# Designing a nanobody against ribosomal protein bS16

The target is small ribosomal subunit protein bS16: MSLKIRLARAGAKKRPFYHIVVADSRSPRDGKFIERIGTYNPMLPADHEDRIRLVTDRVTHWLSQGAQATDRVARFIGKAGLAPMPAFREQPVQSAPKKKAQERAAERAKAAEA

The starting nanobody, numbered sequentially along its chain: QLQLVESGGGLVQPGGSLRLSCEASGFTSSNPSMGWYRQAPGKQRELVAFINTDGGTHYADSVKGRFTISRDNAKNTVYLQMNSLRPEDTAIYYCAAFASRRGFWSLYWGKGTPVTVSS

Modelled complex:
Amino acid sequence: MSLKIRLARAGAKKRPFYHIVVADSRSPRDGKFIERIGTYNPMLPADHEDRIRLVTDRVTHWLSQGAQATDRVARFIGKAGLAPMPAFREQPVQSAPKKKAQERAAERAKAAEA
Amino acid sequence: QLQLVESGGGLVQPGGSLRLSCEASGFTSSNPSMGWYRQAPGKQRELVAFINTDGGTHYADSVKGRFTISRDNAKNTVYLQMNSLRPEDTAIYYCAAFASRRGFWSLYWGKGTPVTVSS
């Protein structure tokens, strides 16, 4: 059994809200999951306490069971201090002198081969 | 393939010290984010400390001021210096690395090294 920790869209149109869920990867249906272990409210300011909420003991439990997190969830877990921050390779951050706006974070997430 | 090998566990008296080592191999990143978790008999595995790729550290409240995590990047080795040990620190200590495979992140675990704090 392969377990994933991922975002599940909730909320209304134009009001995105996400549950952070543990789901069996063999279940392709949207919304089907084993446990809800947090929430992500992108409508809240970046520094708001409730923008990202995680149930600490449940996150640690599922990680100990080998659950696999998506890139964004992995960053949430790392920011919460429940696991190390995801390590991204420096190579995707171009060596050319380029502004590192938000694009660098996206490039690192895509290039996390190690 | 991916391997984490812990060493340095053992029996120590209360108030004593131990230094755990964890050597990582088989990771494509030269400096994976790594840490230590522990599991006492009959309890869930819990975070002890970790060190990020950039060197930032984090400690569980129960070990702050007593444990220090560090890394030797040249050796791909992470250390946990455990001072002022207490009986409640008795556990199997697991090295872990947080790494991605096919766009999914998980903790990769070592075999564990037992630490017993007892008179």
């Amino acid at each position: 059994m392969s377990l994933k920790i991922r975002l599940a869209r909730a909320g209304a149109k134009k009001r995105p809200f996400y549950h952070i869920v543990v789901a069996d990867s063999r279940s392709p249906r949207d919304g089907k999951f084993i446990e809800r272990i947090g929430t992500y409210n992108p409508m809240l300011p970046a520094d708001h306490e409730d923008r990202i909420r995680l149930v600490t003991d449940r996150v640690t439990h599922w990680l100990s069971q080998g659950a696999q997190a998506t890139d964004r969830v992995a960053r949430f877990i790392g920011k919460a201090g429940l696991a190390p921050m995801p390590a991204f390779r420096e190579q995707p951050v171009q060596s050319a002198p380029k502004k590192k706006a938000q694009e660098r974070a996206a490039e690192r997430a895509k290039a996390a081969e190690a | 393939q991916l391997q984490l090998v812990e060493s340095g566990g053992g029996l120590v008296q209360p108030g004593g010290s131990l230094r755990l080592s964890c050597e990582a191999s088989g990771f494509t990143s030269s400096n994976p984010s790594m840490g230590w978790y522990r599991q006492a008999p009959g309890k869930q595995r819990e975070l002890v400390a970790f060190i990020n790729t950039d060197g930032g550290t984090h400690y569980a409240d129960s070990v702050k001021g007593r444990f220090t995590i560090s890394r030797d990047n040249a050796k791909n080795t992470v250390y946990l210096q455990m001072n002022s040990l207490r009986p409640e620190d008795t556990a199997i200590y697991y090295c872990a690395a947080f790494a991605s495979r096919r766009g999914f992140w998980s903790l990769y675990w070592g075999k564990g090294t037992p630490v017993t704090v007892s008179s």

Every structure and outcome here reflects a computed picture of the interface, and none comes from a laboratory measurement.

## The nanobody's loops and the target's 81–88 stretch

What happens when the nanobody takes S to D at position 33, F to I at 50, S to D at 100 and F to T at 104? The mutant is predicted to bind far worse, so the starting design remains the current lead. In the lead, binder S33 in CDR1 hydrogen-bonds to the backbone of target M85, F50 in CDR2 rests on target G81, A83 and P84, and F104 in CDR3 lies against target K4, Q68 and T70. Losing both rings while adding negative charge may be too much, but the mutant has no reliable pose to inspect.

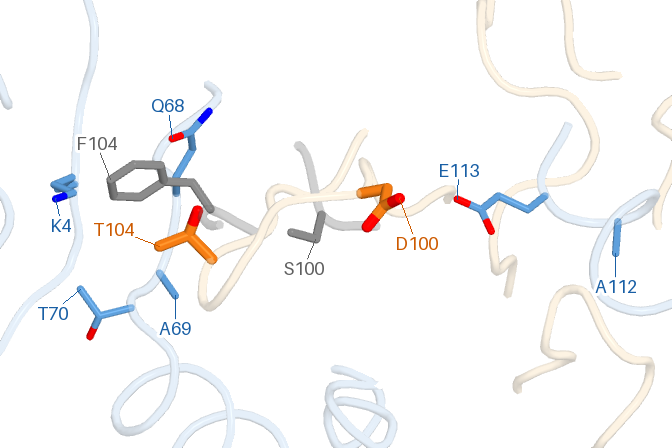
Binder F to T at position 104 and S to D at 100 near target K4, Q68 and T70, with old side chains gray, new ones orange and target residues blue. Only one of the repeated predictions is pictured each time, with dashes for its possible hydrogen bonds; some don't hold up in repeat predictions, and the text doesn't count them.

How does the lead respond to F to M at position 50 and F to Y at 98? This pair is predicted to be harmful and is dropped. Binder M50 reaches the same target residues as F50. Binder Y98 keeps the old ring's contacts with target A74, A83, P84 and P86 and adds M85. The contacts do not explain the decline, though a flexible chain or an added hydroxyl may suit this nonpolar patch less well.

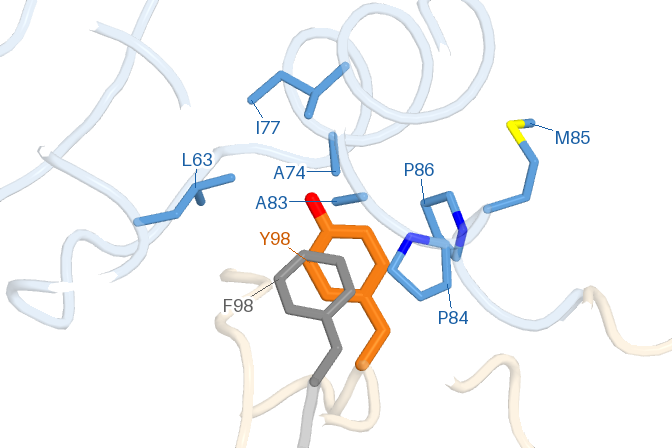
Binder F to Y at position 98 among target A74, A83, P84, M85 and P86.

What about S to N at position 33 with H to N at 58? Predicted binding is worse, and the lead stays. Binder N33 keeps serine's contacts with target P84 and M85, while N58 hydrogen-bonds to the backbone of target G81, where histidine only packed. Elsewhere, binder W109 gains target L63 and binder F98 loses target P86. A new hydrogen bond need not pay off, since polar groups must give up water to form it.

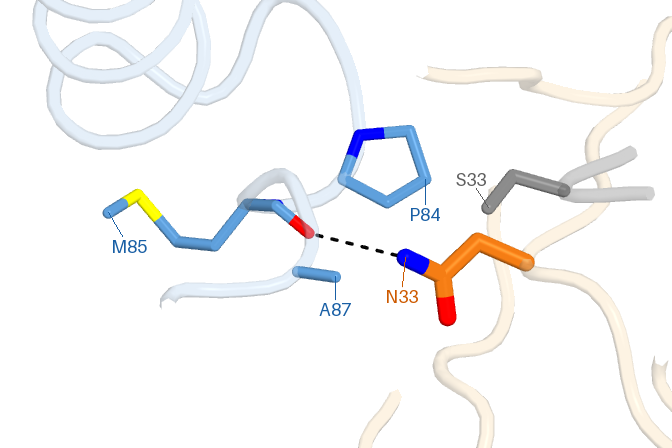
Binder S to N at position 33 beside target P84, M85 and A87.

## CDR3 and the neighboring positions in CDR1 and CDR2

What follows from F to I at position 50, N to W at 52, F to N at 104 and W to S at 105? The set is predicted to be very harmful and is discarded. In the lead, binder N52 hydrogen-bonds to the backbone of target M85. Binder W105 lies against target A74, P86, A87 and F88, hydrogen-bonds to D71, and pairs backbone to backbone with A69. Serine cannot fill that space, but the mutant's placement is uncertain and no mutation can be blamed alone.

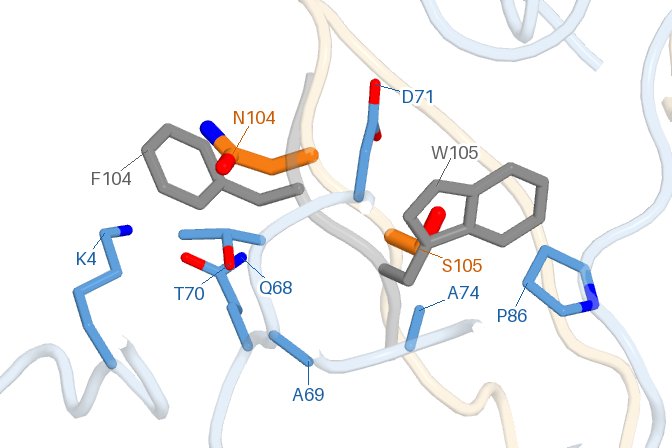
Binder W to S at position 105 and F to N at 104, overlaid on the lead's pose near target Q68, A69, D71 and A74.

How do N to Y at position 52 and W to Y at 105 fare? They are predicted to be harmless but bring no gain, so the lead is unchanged. In a shifted pose, binder Y105 retains target A69, A74 and P86, trading D71, A87 and F88 for A83 and a hydrogen bond to the P84 backbone. Binder Y52 keeps the bond to target M85 and adds packing there and on P84. Another aromatic ring seems workable at 105, at least alongside Y52.

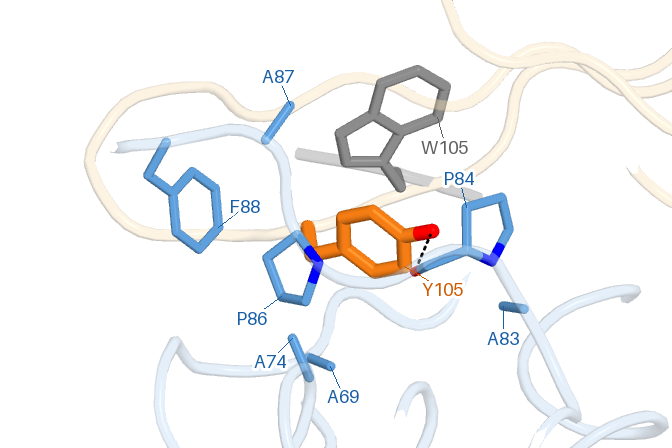
Binder W to Y at position 105 among target A69, A74, A83, P84 and P86.

What comes of S to F at position 33, F to Y at 50, F to L at 98 and S to T at 100? This mutant is predicted to bind much worse and is set aside. Binder S33, F50 and F98 all converge on target P84 in the lead. Enlarging two and reshaping the third may spoil the fit around that proline, although no dependable pose confirms it.

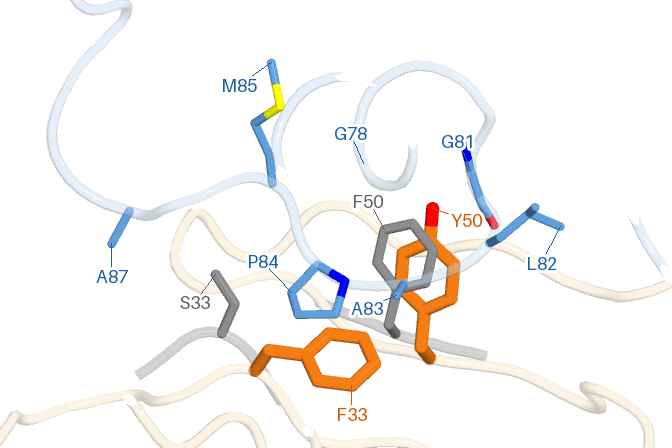
Binder F to Y at position 50 and S to F at 33 near target G81, A83, P84 and M85.

And S to T at position 29, F to N at 98, W to M at 105 and S to I at 106? Together they are predicted to be harmful, and none is kept. Binder N98 only grazes target residues 84–86. Binder M105 holds target A69 and A74 and reaches A83, but gives up D71 and residues 86–88. The lost aromatic packing probably outweighs the gains: binder I106 against target Q68, and a backbone hydrogen bond from binder G103 to target D71. Binder position 29 stays out of steady contact.

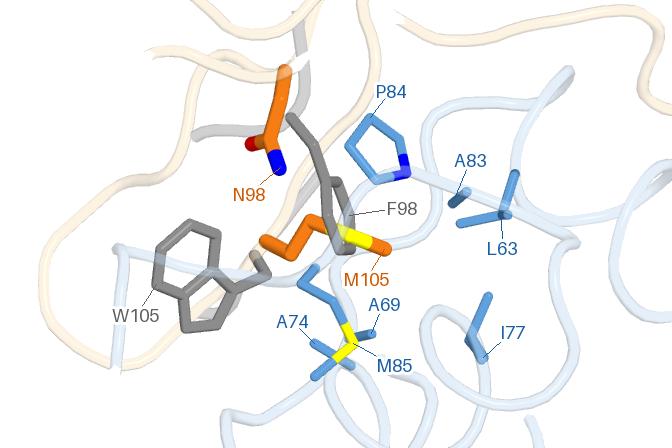
Binder W to M at position 105 and F to N at 98 near target A69, A74, A83 and P84.

Where do F to M at position 50, N to M at 52, F to T at 104 and W to I at 105 leave the design? It is predicted to bind far worse, so the lead stands. The mutant cannot be placed with confidence. A plausible cause is the simultaneous removal of the rings that cover target G81–P84, Q68 and T70, and P86–F88.

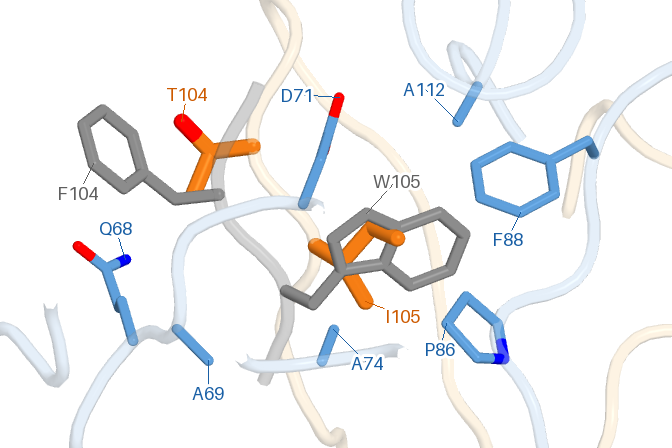
Binder W to I at position 105 and F to T at 104, overlaid on the lead's pose near target Q68, D71, A74 and F88.

## Around target G81 and P84

What is the effect of T to L at position 28 with H to E at 58? Predicted binding is about the same, and the pair is not adopted. Binder position 28 has no lasting target contact in either form, and E58 loses histidine's contact with target G81. That contact therefore appears dispensable.

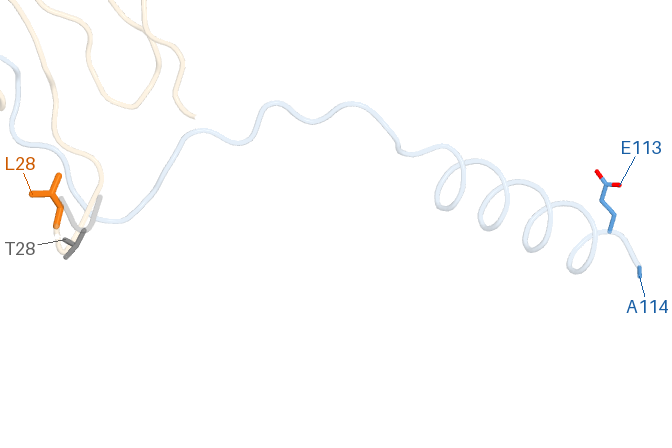
Binder T to L at position 28, shown with target E113 and A114.

What if the mutations are F to W at position 50 and H to S at 58? The mutant is predicted to bind far worse and is rejected. Both original residues touch target G81, and the mutant has no trustworthy pose. Since losing the H58 contact is tolerated in the previous mutant, suspicion falls on tryptophan being too bulky against target G81, A83 and P84. Serine at 58 is not tested alone, however.

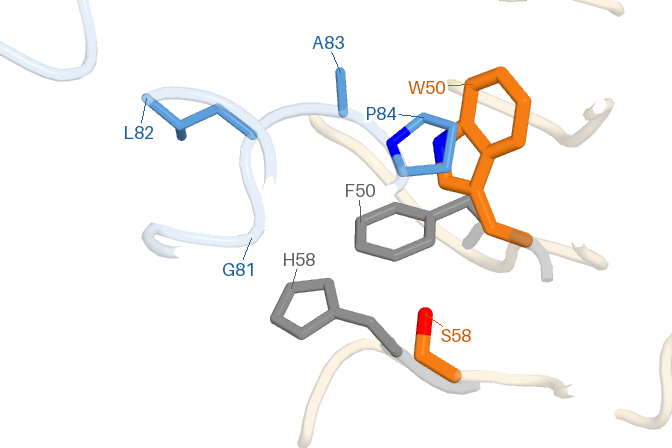
Binder F to W at position 50 and H to S at 58 beside target G81, L82, A83 and P84.

How about S to L at position 29, S to Y at 33, S to F at 100 and L to D at 107? These are predicted to be strongly harmful and are left behind. In the lead, binder S29 and S100 make no steady contact, while S33 sits on target P84 and L107 on target L63. Tyrosine may crowd the proline, and aspartate is a poor partner for leucine, but without a credible pose both ideas remain inferences.

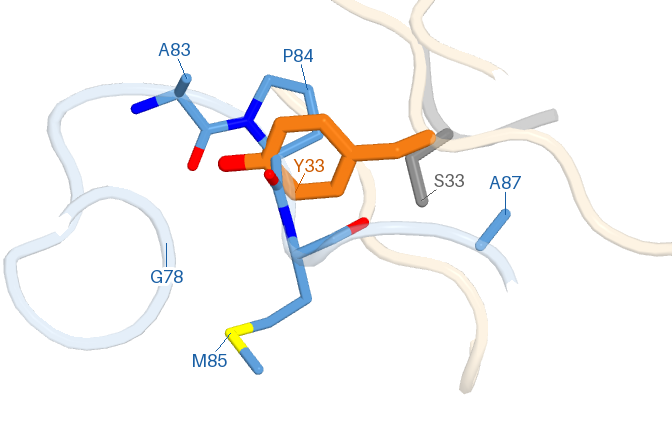
Binder S to Y at position 33, overlaid on the lead's pose near target A83, P84 and M85.

## Along target G66–D71 and A87–R89

What do F to L at position 104 and S to R at 106 do? The mutant is predicted to bind better and becomes the current lead. Binder L104 keeps the contacts with target K4, Q68 and T70, so a ring seems unnecessary there. Binder R106 lies against target Q68, which serine only brushed. Arginine's longer reach may help, though either mutation could be responsible.

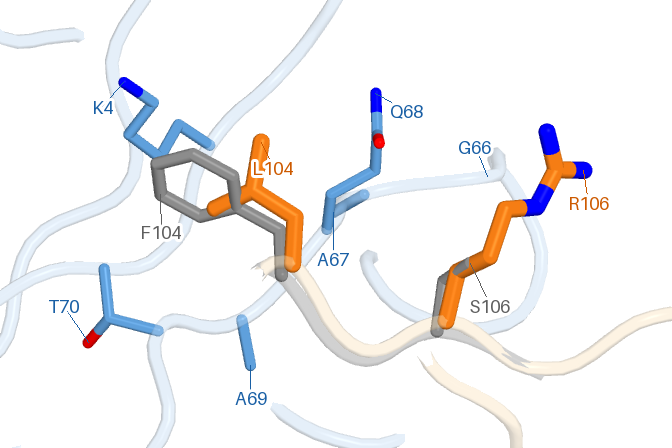
Binder F to L at position 104 and S to R at 106 near target K4, Q68 and T70, with the old binder overlaid on the new pose.

How does this lead take S to I at position 29, N to I at 31, H to N at 58 and W to S at 105? The combination is predicted to be harmful and is not carried forward. Binder S105 preserves the backbone bond to target A69 but loses all of tryptophan's side-chain contacts, the likeliest cause. Binder I29 and N58 only skim target R89 and G81 respectively, and I31 makes no steady contact. New packing of binder S100 on target F88 apparently falls short of compensating.

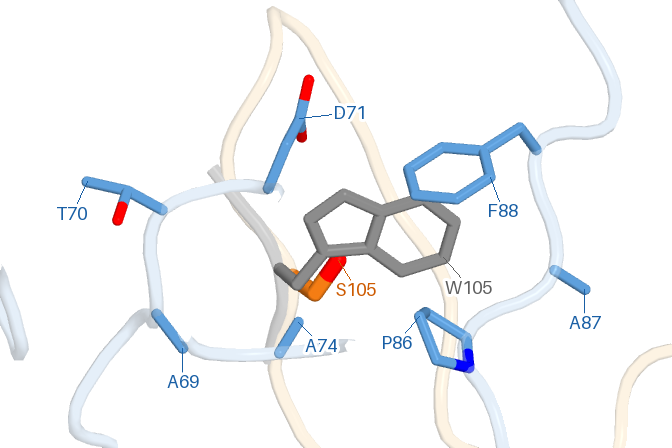
Binder W to S at position 105 among target A69, D71, A74, P86 and F88.

What results from T to S at position 53 and R to E at 101? The pair is predicted to be neutral, leaving the lead in place. Binder S53 touches target A87 more lightly than threonine does, so that packing seems to matter little. Neither residue at binder position 101 steadily meets the target, which may be why the charge reversal is tolerated.

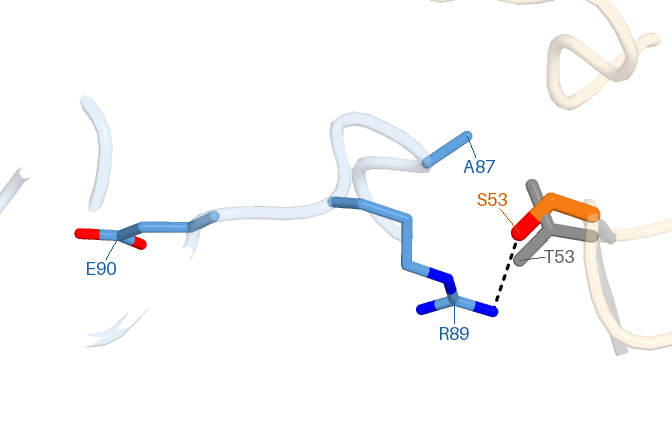
Binder T to S at position 53 near target A87, R89 and E90.

What happens with S to V at position 29, N to D at 52, T to S at 53 and S to R at 100? The set is predicted to be helpful, and all four enter the lead. Where serine had no stable partner, binder R100 forms a salt bridge with target D71 and leans on F88. Framework W109 also gains a hydrogen bond to the backbone of target L63. Binder V29 and S53 make little or no contact, D52 and S33 no longer bond to target M85, and F50 leaves target G81. The arginine is an appealing explanation, but it is not isolated.

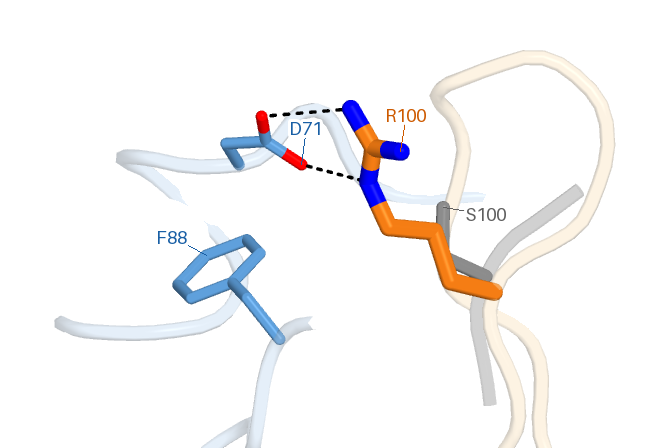
Binder S to R at position 100 with target D71 and F88.

What about N to I at position 31, P to L at 32, S to A at 33 and R to E at 101? This mutant is predicted to bind better and takes over as the lead. Binder A33 still sits on target P84, and serine's hydrogen bond is already gone, so removing the hydroxyl probably costs little. Binder L32 grazes target A87, E101 grazes target Q68, and I31 has no steady partner. The pose shifts, bringing binder R106 onto target G66, while F98 and W105 lose their packing on target A83 and D71 respectively. These small changes do not clearly explain the gain.

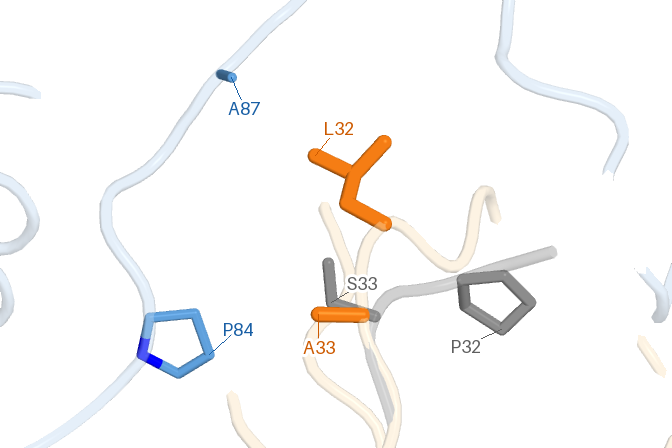
Binder S to A at position 33 and P to L at 32 near target P84 and A87, with the old binder overlaid on the new pose.

How do S to K at position 30, S to T at 53, D to A at 54 and R to H at 100 fare? The mutant is predicted to bind about as well as the lead, which is retained. The pose shifts, binder A54 loses aspartate's salt bridge to target R89, and H100 leaves target F88 and only brushes D71. Binder positions 30 and 53 have no steady contact before or after. The contacts do not explain why these losses cost so little, a warning against crediting the earlier gain to the R100 salt bridge alone.

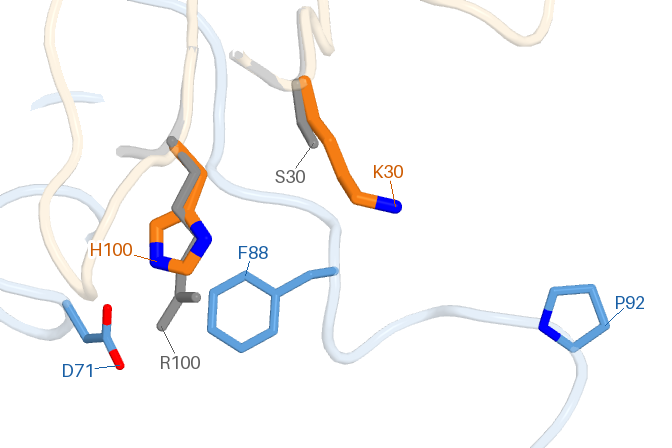
Binder R to H at position 100 and S to K at 30, shown with target D71, F88 and P92.

## The whole interface

The best design overall, confidently modelled and predicted to bind far better than the start, is: QLQLVESGGGLVQPGGSLRLSCEASGFTVSILAMGWYRQAPGKQRELVAFIDSDGGTHYADSVKGRFTISRDNAKNTVYLQMNSLRPEDTAIYYCAAFARERGLWRLYWGKGTPVTVSS

It carries V29, I31, L32, A33, D52, S53, R100, E101, L104 and R106 in place of the starting residues.

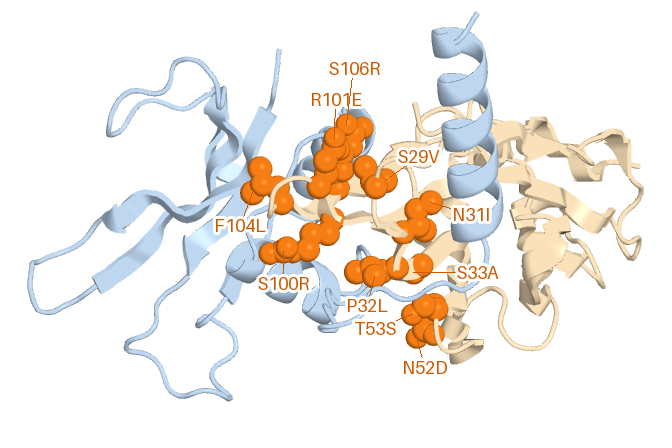
The final complex, with the target pale blue, the binder pale orange and side chains that differ from the start as orange spheres.

The predictions favor a binder that covers the target's nonpolar A74 and P84–F88 surface with aromatic side chains: phenylalanine at binder positions 50 and 98, and tryptophan at 105, where tyrosine is tolerated alongside Y52. They favor a small residue at 33, alanine or serine, against target P84. Binder L104 and R106 suit the area around target Q68, L107 and W109 cover target L63, and framework Y37 hydrogen-bonds to the backbone of target L82. Salt bridges from binder R100 to target D71 and from binder D54 to target R89 fit well but appear replaceable.

The changes to avoid, judging from mutations made in groups, are replacing F50 or F98, enlarging position 33, putting a small polar residue at 104, removing the ring at 105 and placing an acid at 107. Binder positions 28, 30, 53 and 101 touch the target little or not at all, and the predictions leave more freedom there.